# Reshaping a minibinder for a bacterial antitoxin

The target was the antitoxin Xre/MbcA/ParS-like toxin-binding domain-containing protein from Gammaproteobacteria.

Target sequence: MTELNDINNQPAPNPSPQERDALTQMVMALFDHWGLDEEVRFSLLGLPDATPEQLLQYRAGHPLQAGEPLSRASLLLSIHKNVRLLYPDNSDLAYTWMSKKNKAFDNRTPIDWAAEKGLGGLIYVREYLVDVVEARFRGAPFKRN

Starting binder: MTEEEIVEKAIAALELLYAADPYGGPYSGRSPRQVKFDKLFFKRLAKKSDDSDDDEEISSVKDLFV

The two are predicted to dock like this:
Amino acid sequence: MTELNDINNQPAPNPSPQERDALTQMVMALFDHWGLDEEVRFSLLGLPDATPEQLLQYRAGHPLQAGEPLSRASLLLSIHKNVRLLYPDNSDLAYTWMSKKNKAFDNRTPIDWAAEKGLGGLIYVREYLVDVVEARFRGAPFKRN
Amino acid sequence: MTEEEIVEKAIAALELLYAADPYGGPYSGRSPRQVKFDKLFFKRLAKKSDDSDDDEEISSVKDLFV
């Protein structure tokens, strides 16, 4: 007997379509600020070989599906939030950080690093920024109310 | 959707994703100052140009870690 009931369940969080639409709009706005063309946007989101029609649909604001594309969108927003923590008063610097060659990324831009290395590359960029933010603000007490 | 509603729904999506995401930090348990920062963050992101008046409210980033 080799039958397995390995299915069920799976509690993956699944934001509502309206919530996914809002998040998708935010990540597309982020990509606009970064000046990215469509091919790079979809490479960062890990979308399978998108047809021209599929690219148009995501550009028109169709919500990202739950799963890896939405997780990558959340990582990209987390990346930018950490950059904003480092440069809270300088939007130009905050929006160009991902486009500057950076020694921590083999003298490549973090955009190129993440687009080439996929999900693991995005995680590496975010963890690098979290470490920088923590080092800069480390030791400050965090109070919960 | 209004701009304010879009911001609220984006934050709600992130709260769900970060709670289950092994790669993200917790999004729950934020202080009132962190909540204000997150709202301003998304409002700025949605705009095409920077509003300098909002910079004063963000200039207290150190207080997020105090």

Every structure and effect on binding here came from a prediction model's assessment of the interface, not from measurement.

## Helix 1 and the hydrophobic face of helix 2

Step 1 made the binder changes A12->R + A13->Y + I58->F + S59->Y. Modelled affinity seemed far lower, so the starting design remained the incumbent, the best so far. Binder A13 had nestled against target P15, E19 and L23, where tyrosine may not have fitted, though no reliable pose emerged to check.

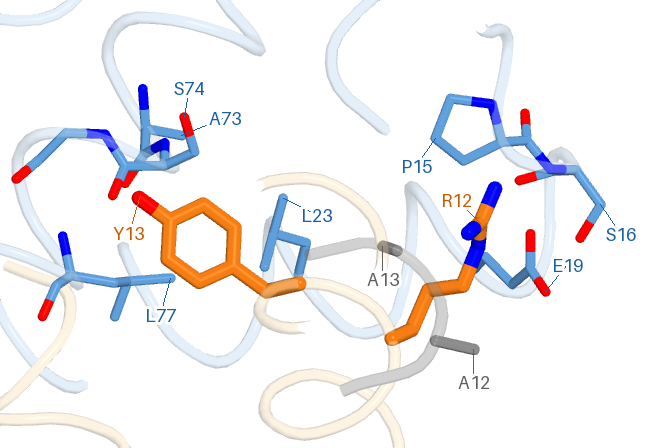
A13->Y and A12->R on the earlier pose near target P15, E19 and L23, with old side chains gray, new ones orange and target residues blue. The close-ups each come from a single predicted structure, whose polar contacts are dashed; the text goes by what most predictions agree on, which may be fewer bonds.

Step 2 tried F41->L + R44->F + L45->I + F65->Y. Computationally, it bound far less favorably than the incumbent. The binder shifted: position 41 left target H80, K81 and R84 for L85, and position 45 lost target M26, A29, L30 and Y95. Both stayed hydrophobic, suggesting that shape mattered too.

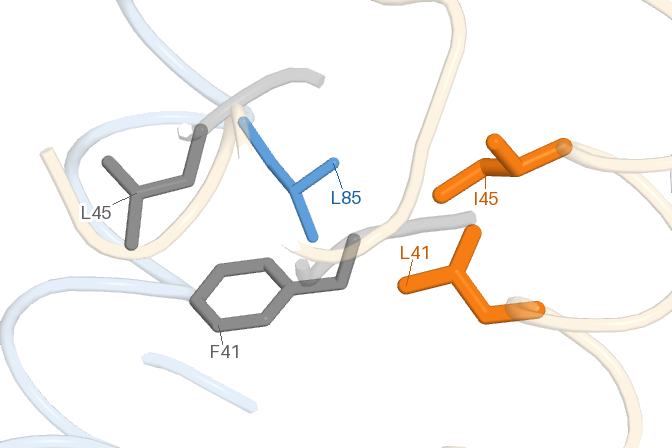
L45->I and F41->L near target L85, with the old binder laid onto the new pose.

Step 3, F41->G + F65->H, gave a binder predicted to be much looser than the incumbent, with no dependable pose. Glycine removed the ring lying against target H80, K81 and R84, while histidine put a more polar ring where phenylalanine had met target V133 and F137.

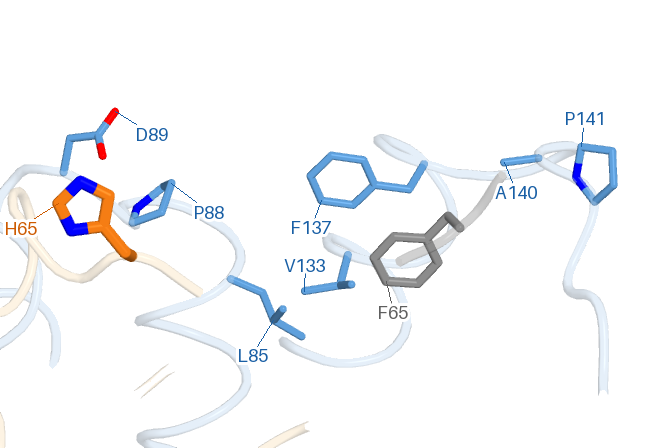
F65->H on the earlier pose near target V133 and F137.

Step 4, P32->K + F42->Y, underperformed the incumbent in the model. Binder position 32 made no lasting contact, and Y42 still touched target M26 and L77, greasy neighbors that may have disfavored its hydroxyl. Elsewhere, binder D55 gained a salt bridge to target R84, but binder V61 and F65 lost packing.

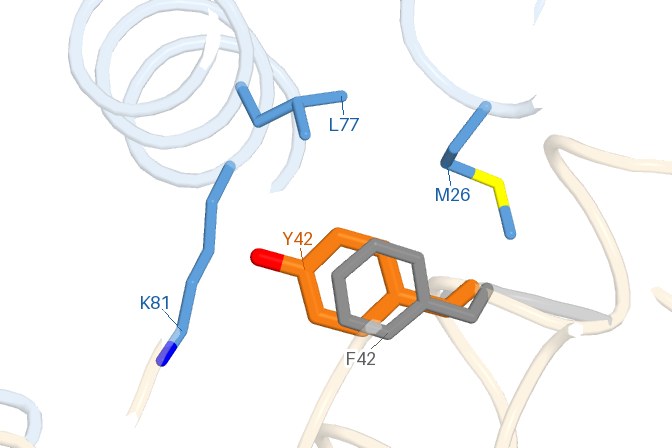
F42->Y beside target M26, L77 and K81.

In step 5, A13->K + F37->L + F41->N + L45->G, predicted affinity fell sharply. The binder could not be placed reliably. Its F37, F41 and L45 had covered a surface spanning target M26, H80 and L85, and shrinking them together probably removed much of that packing.

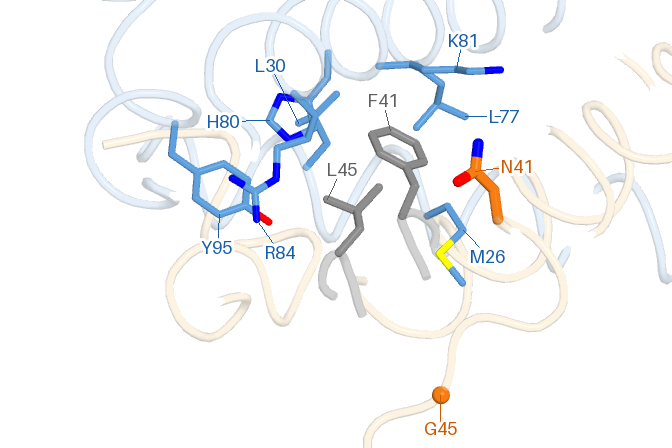
L45->G and F41->N on the earlier pose near target M26, H80 and R84.

Step 6 tried P32->K + F42->Y + D50->E + V66->D, and computed affinity appeared lower than the incumbent's. Binder Y42 again met target M26 and L77. The longer E50 lost aspartate's hydrogen bond to target S91, and the binder's backbone bonds to target H33 and R126 also disappeared.

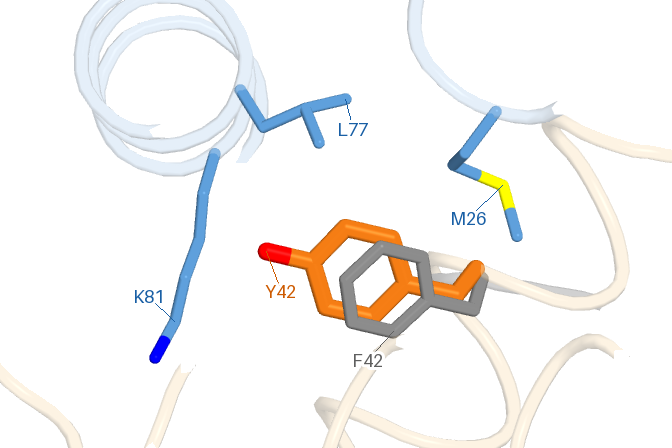
F42->Y among target M26, L77 and K81.

## The connecting loop and the contacts around target S91

Step 7 was R30->K + D54->T. Computationally, it bound more favorably and became the incumbent. Neither position touched the target consistently, before or after, so any benefit was probably indirect. Binder R44 moved its hydrogen bond from target P88's backbone to S91, and binder D55 formed a salt bridge with target R84, although binder V61 lost packing.

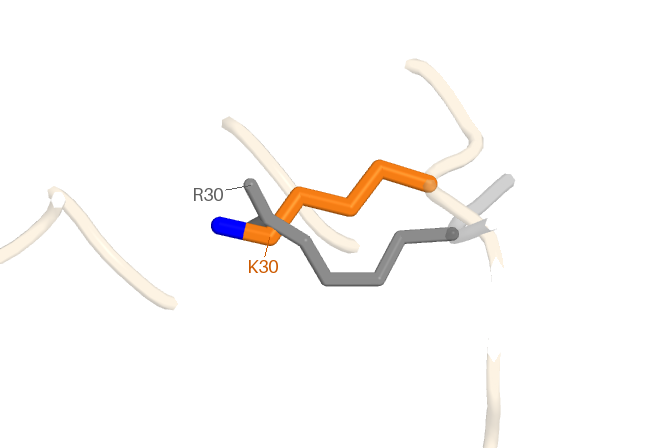
R30->K, with no target residue close enough to draw.

Step 8, K9->S + Y23->L + G24->F + F41->Q, was expected to bind much more loosely than the incumbent. No trustworthy pose emerged. Binder Y23 had rested on target I123 and binder F41 on target H80, K81 and R84; losing either ring could have contributed.

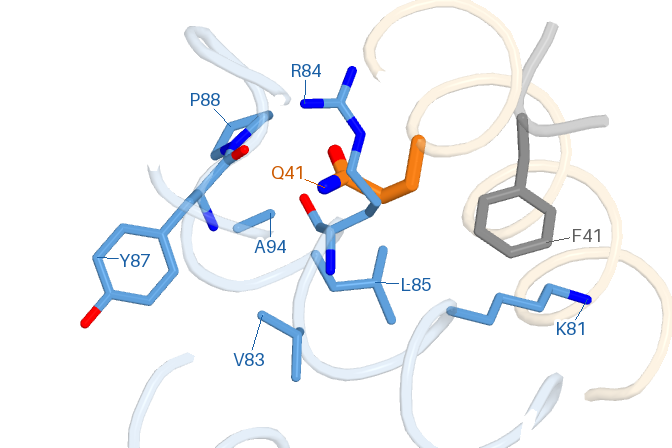
F41->Q on the earlier pose near target K81, R84 and L85.

Step 9, P22->E + S59->E, roughly matched the incumbent in the model and was not kept. Binder E22 found no stable partner. Binder E59 traded a hydrogen bond with target D89 for a close approach of like charges, apparently at little net cost.

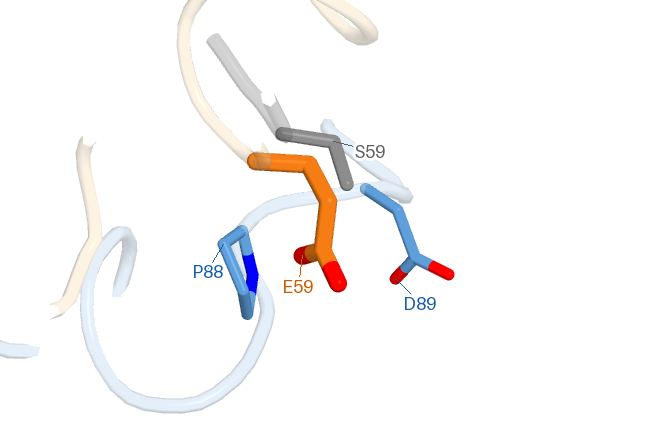
S59->E beside target P88 and D89.

With step 10, A10->L + Y18->F + A20->F + P22->V, predicted affinity dropped steeply. The pose was uncertain. Binder F18 lacked the hydroxyl that had presumably made the hydrogen bond to target S78, and leucine at position 10 may have crowded target A22.

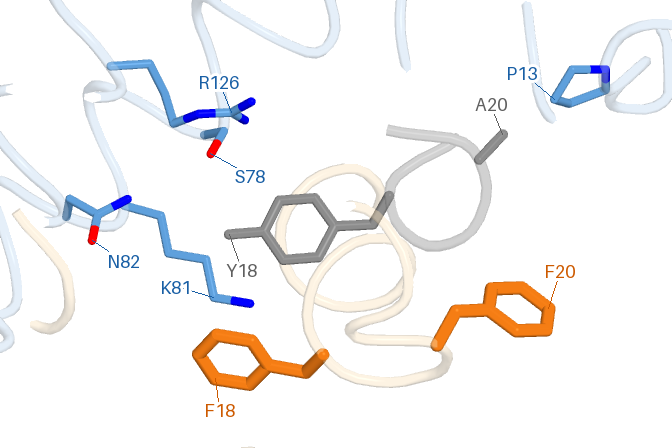
A20->F and Y18->F on the earlier pose near target P13, S78 and R126.

Step 11 made F42->Y + R44->S, and modelled affinity seemed lower than the incumbent's. Binder Y42 kept target M26 and L77 as neighbors, but the short S44 lost arginine's hydrogen bond to target S91 and only grazed target H33, R84 and Y95.

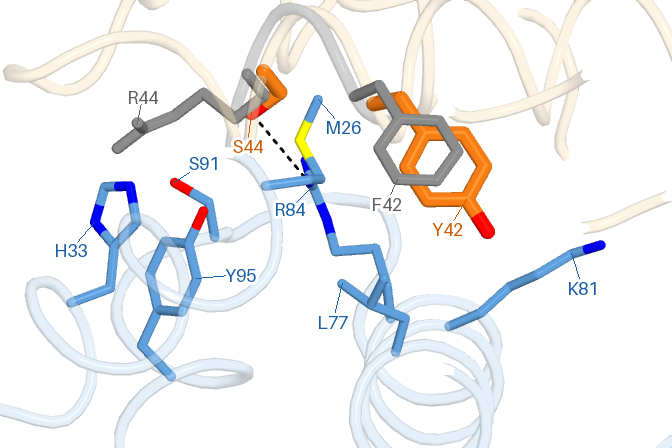
R44->S and F42->Y near target M26, L77, R84 and S91.

## Packing along helices 2 and 3

Step 12 paired V7->F + F41->T. Computationally, it bound far less favorably than the incumbent and had no credible pose. Binder V7 had merely brushed target M26. At position 41, small, branched threonine probably could not replace a flat ring across target H80, K81 and R84.

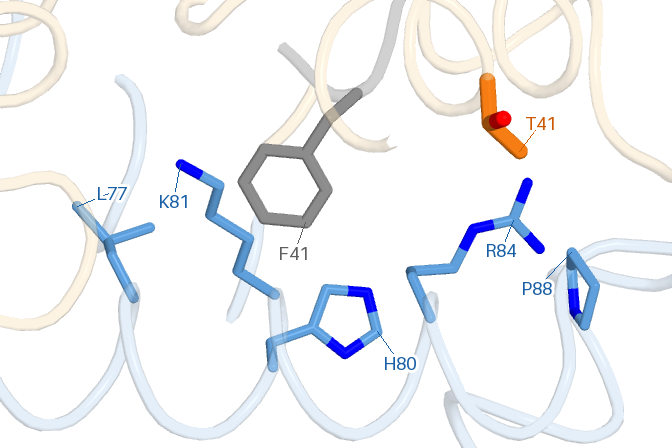
F41->T on the earlier pose near target H80, K81 and R84.

Step 13, L45->I + I58->A, was predicted to be looser than the incumbent. Binder I45 gave up target M26 and Y95 for A29 and H80, perhaps because isoleucine branches nearer the backbone. Target R84 lost packing from binder positions 37 and 58, and its salt bridge passed from binder D55 to E57.

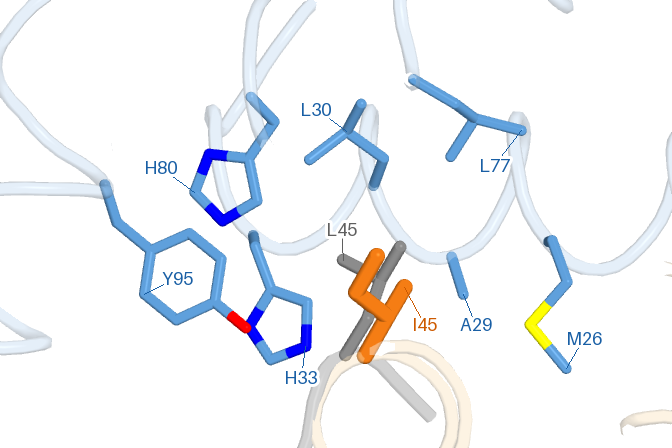
L45->I among target M26, A29, L30, H80 and Y95.

Step 14, P22->A + F65->L, stood about level with the incumbent in the model and was set aside. Binder position 22 stayed unengaged. Position 65 let go of target F137, but binder V66 picked up that contact, which may have compensated.

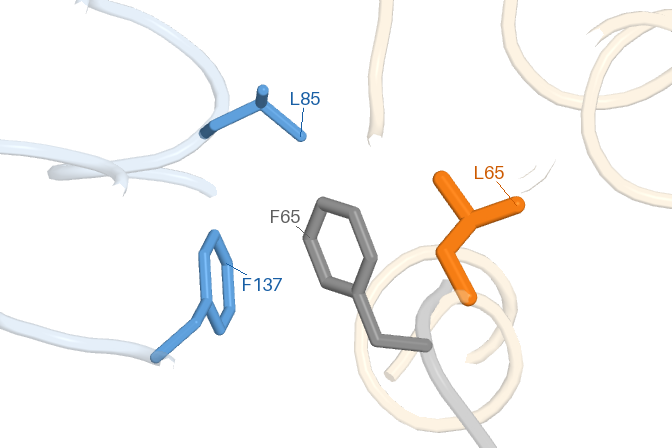
F65->L near target L85 and F137.

## Helix 1, the loop and the surface around target K81

For step 15, L14->Q + L16->K + P22->D + K62->F, predicted affinity went up, and all four changes entered the incumbent. Binder L14 had packed against target L23 and S74; glutamine instead hydrogen-bonded to target S74 and K81. Binder K16 kept leucine's contact with target P15, reached P13 and formed a salt bridge with target E19.

Where proline had lacked a partner, binder D22 hydrogen-bonded to target S78 and paired with the positive charges of target K81 and R126. Binder K62 had touched only target P88, whereas phenylalanine also met the hydrophobic L85, F137 and F142. Each change suited its surroundings, but none was tested alone.

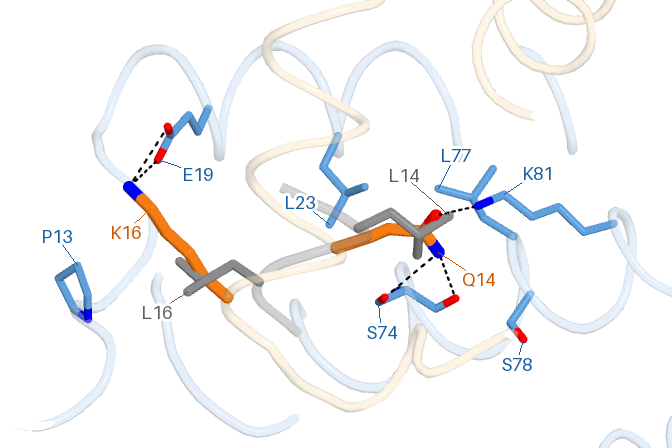
L16->K and L14->Q near target P13, E19, S74 and K81.

Step 16 tried A12->L + K16->P + D21->E + R44->M. Computed affinity appeared far below the incumbent's, and the pose was unresolved. Proline could not keep the salt bridge to target E19 and may have distorted helix 1, while methionine was poorly suited to arginine's hydrogen bond with target S91.

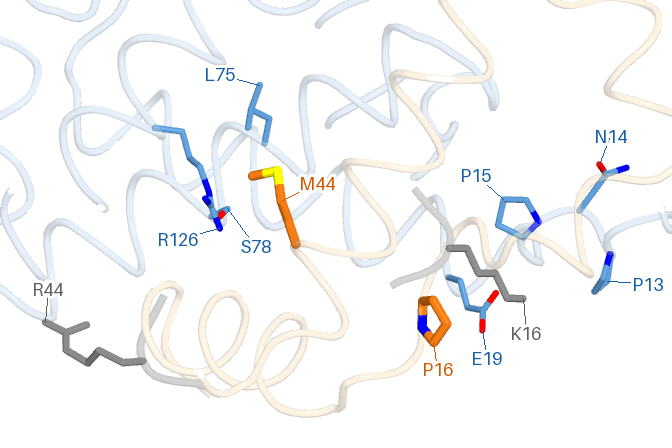
K16->P and R44->M on the earlier pose, with target P13, P15 and E19.

Step 17 was G25->P + D53->K. Computationally, it bound comparably to the incumbent, which stayed. Neither position engaged the target steadily in either design, and new packing between binder S59 and target P88 brought no evident gain.

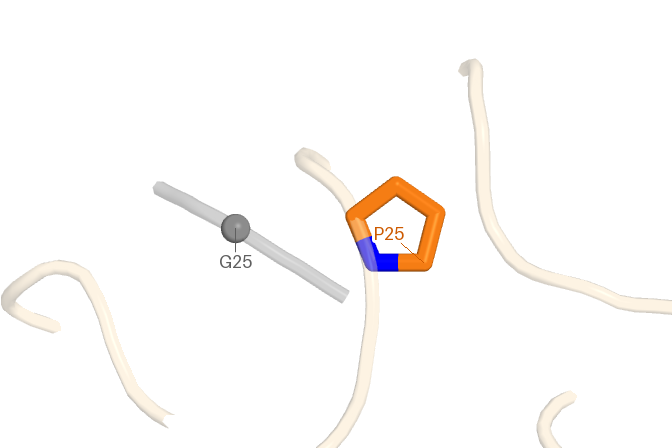
G25->P, with the old binder laid onto the new pose and no target residue close enough to draw.

Step 18, A10->P + K16->R + Y23->W + F42->L, was expected to be far looser than the incumbent and could not be placed with confidence. Proline may have disrupted helix 1 against target A22 and L23. Binder Y23, by then against target L85 and P141, grew bulkier, while position 42 lost its ring beside target M26, L77 and K81.

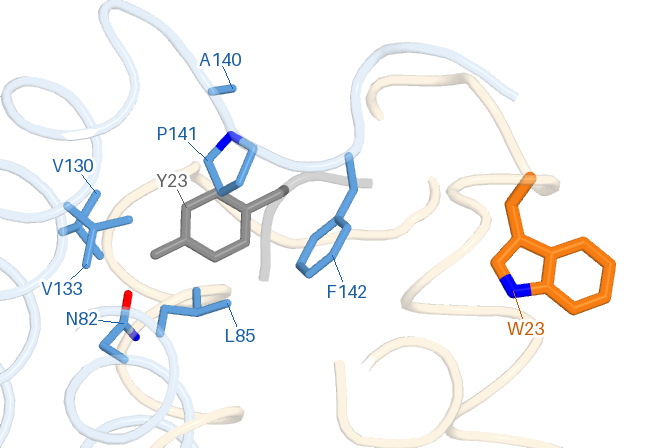
Y23->W on the earlier pose near target L85, P141 and F142.

Step 19, A19->Y + F37->G + F41->Y + R44->H, fell far short of the incumbent in the model. The binder adopted a different pose. Glycine surrendered packing on target K81, R84, L85 and F142, binder Y41 moved to target L85, and binder H44 lacked the bond to target S91.

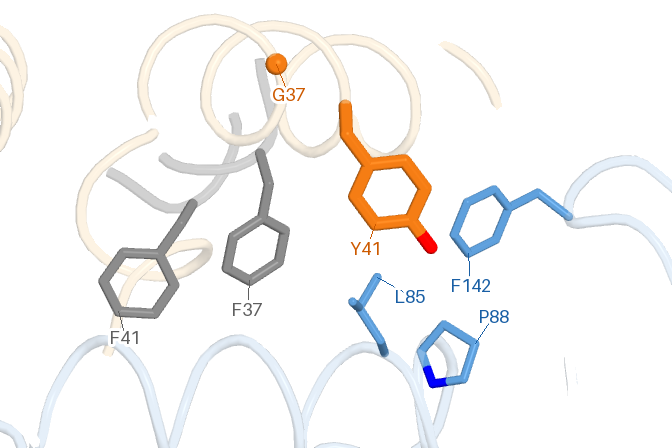
F41->Y and F37->G near target L85, P88 and F142, with the old binder laid onto the new pose.

## The whole interface

The best design came from step 15 and carried L14->Q + L16->K + P22->D + R30->K + D54->T + K62->F. It was predicted to bind better than the start, with a confidently modelled interface.

Final binder: MTEEEIVEKAIAAQEKLYAADDYGGPYSGKSPRQVKFDKLFFKRLAKKSDDSDTDEEISSVFDLFV

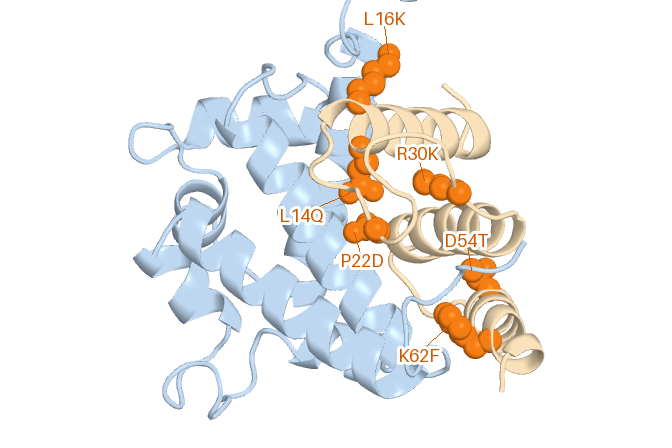
The final complex, with the target pale blue, the binder pale orange and side chains that differ from the start as orange spheres.

The predictions favored a hydrophobic face on binder helix 2: F37 and F41 against target K81 and R84, F42 against target M26 and L77, and L45 against target L30 and Y95. They also favored small alanines at binder positions 10, 12 and 13.

Around that core, the favored design supplied complementary partners: an amide at 14 for target S74 and K81, a positive charge at 16 for target E19, and acids at 22, 38 and 55 for target K81, R84 and R126. Arginine at 44 bonded to target S91, and an aromatic ring at 62 covered the patch around target F137.

The predictions argued most strongly against replacing binder F41, since every variant that did so fared far worse. They also disfavored variants with proline in helix 1, bulk in place of its contacting alanines, or replacements at binder positions 37, 42, 44 and 45. Because changes always came in groups, these preferences for individual positions remained inferences.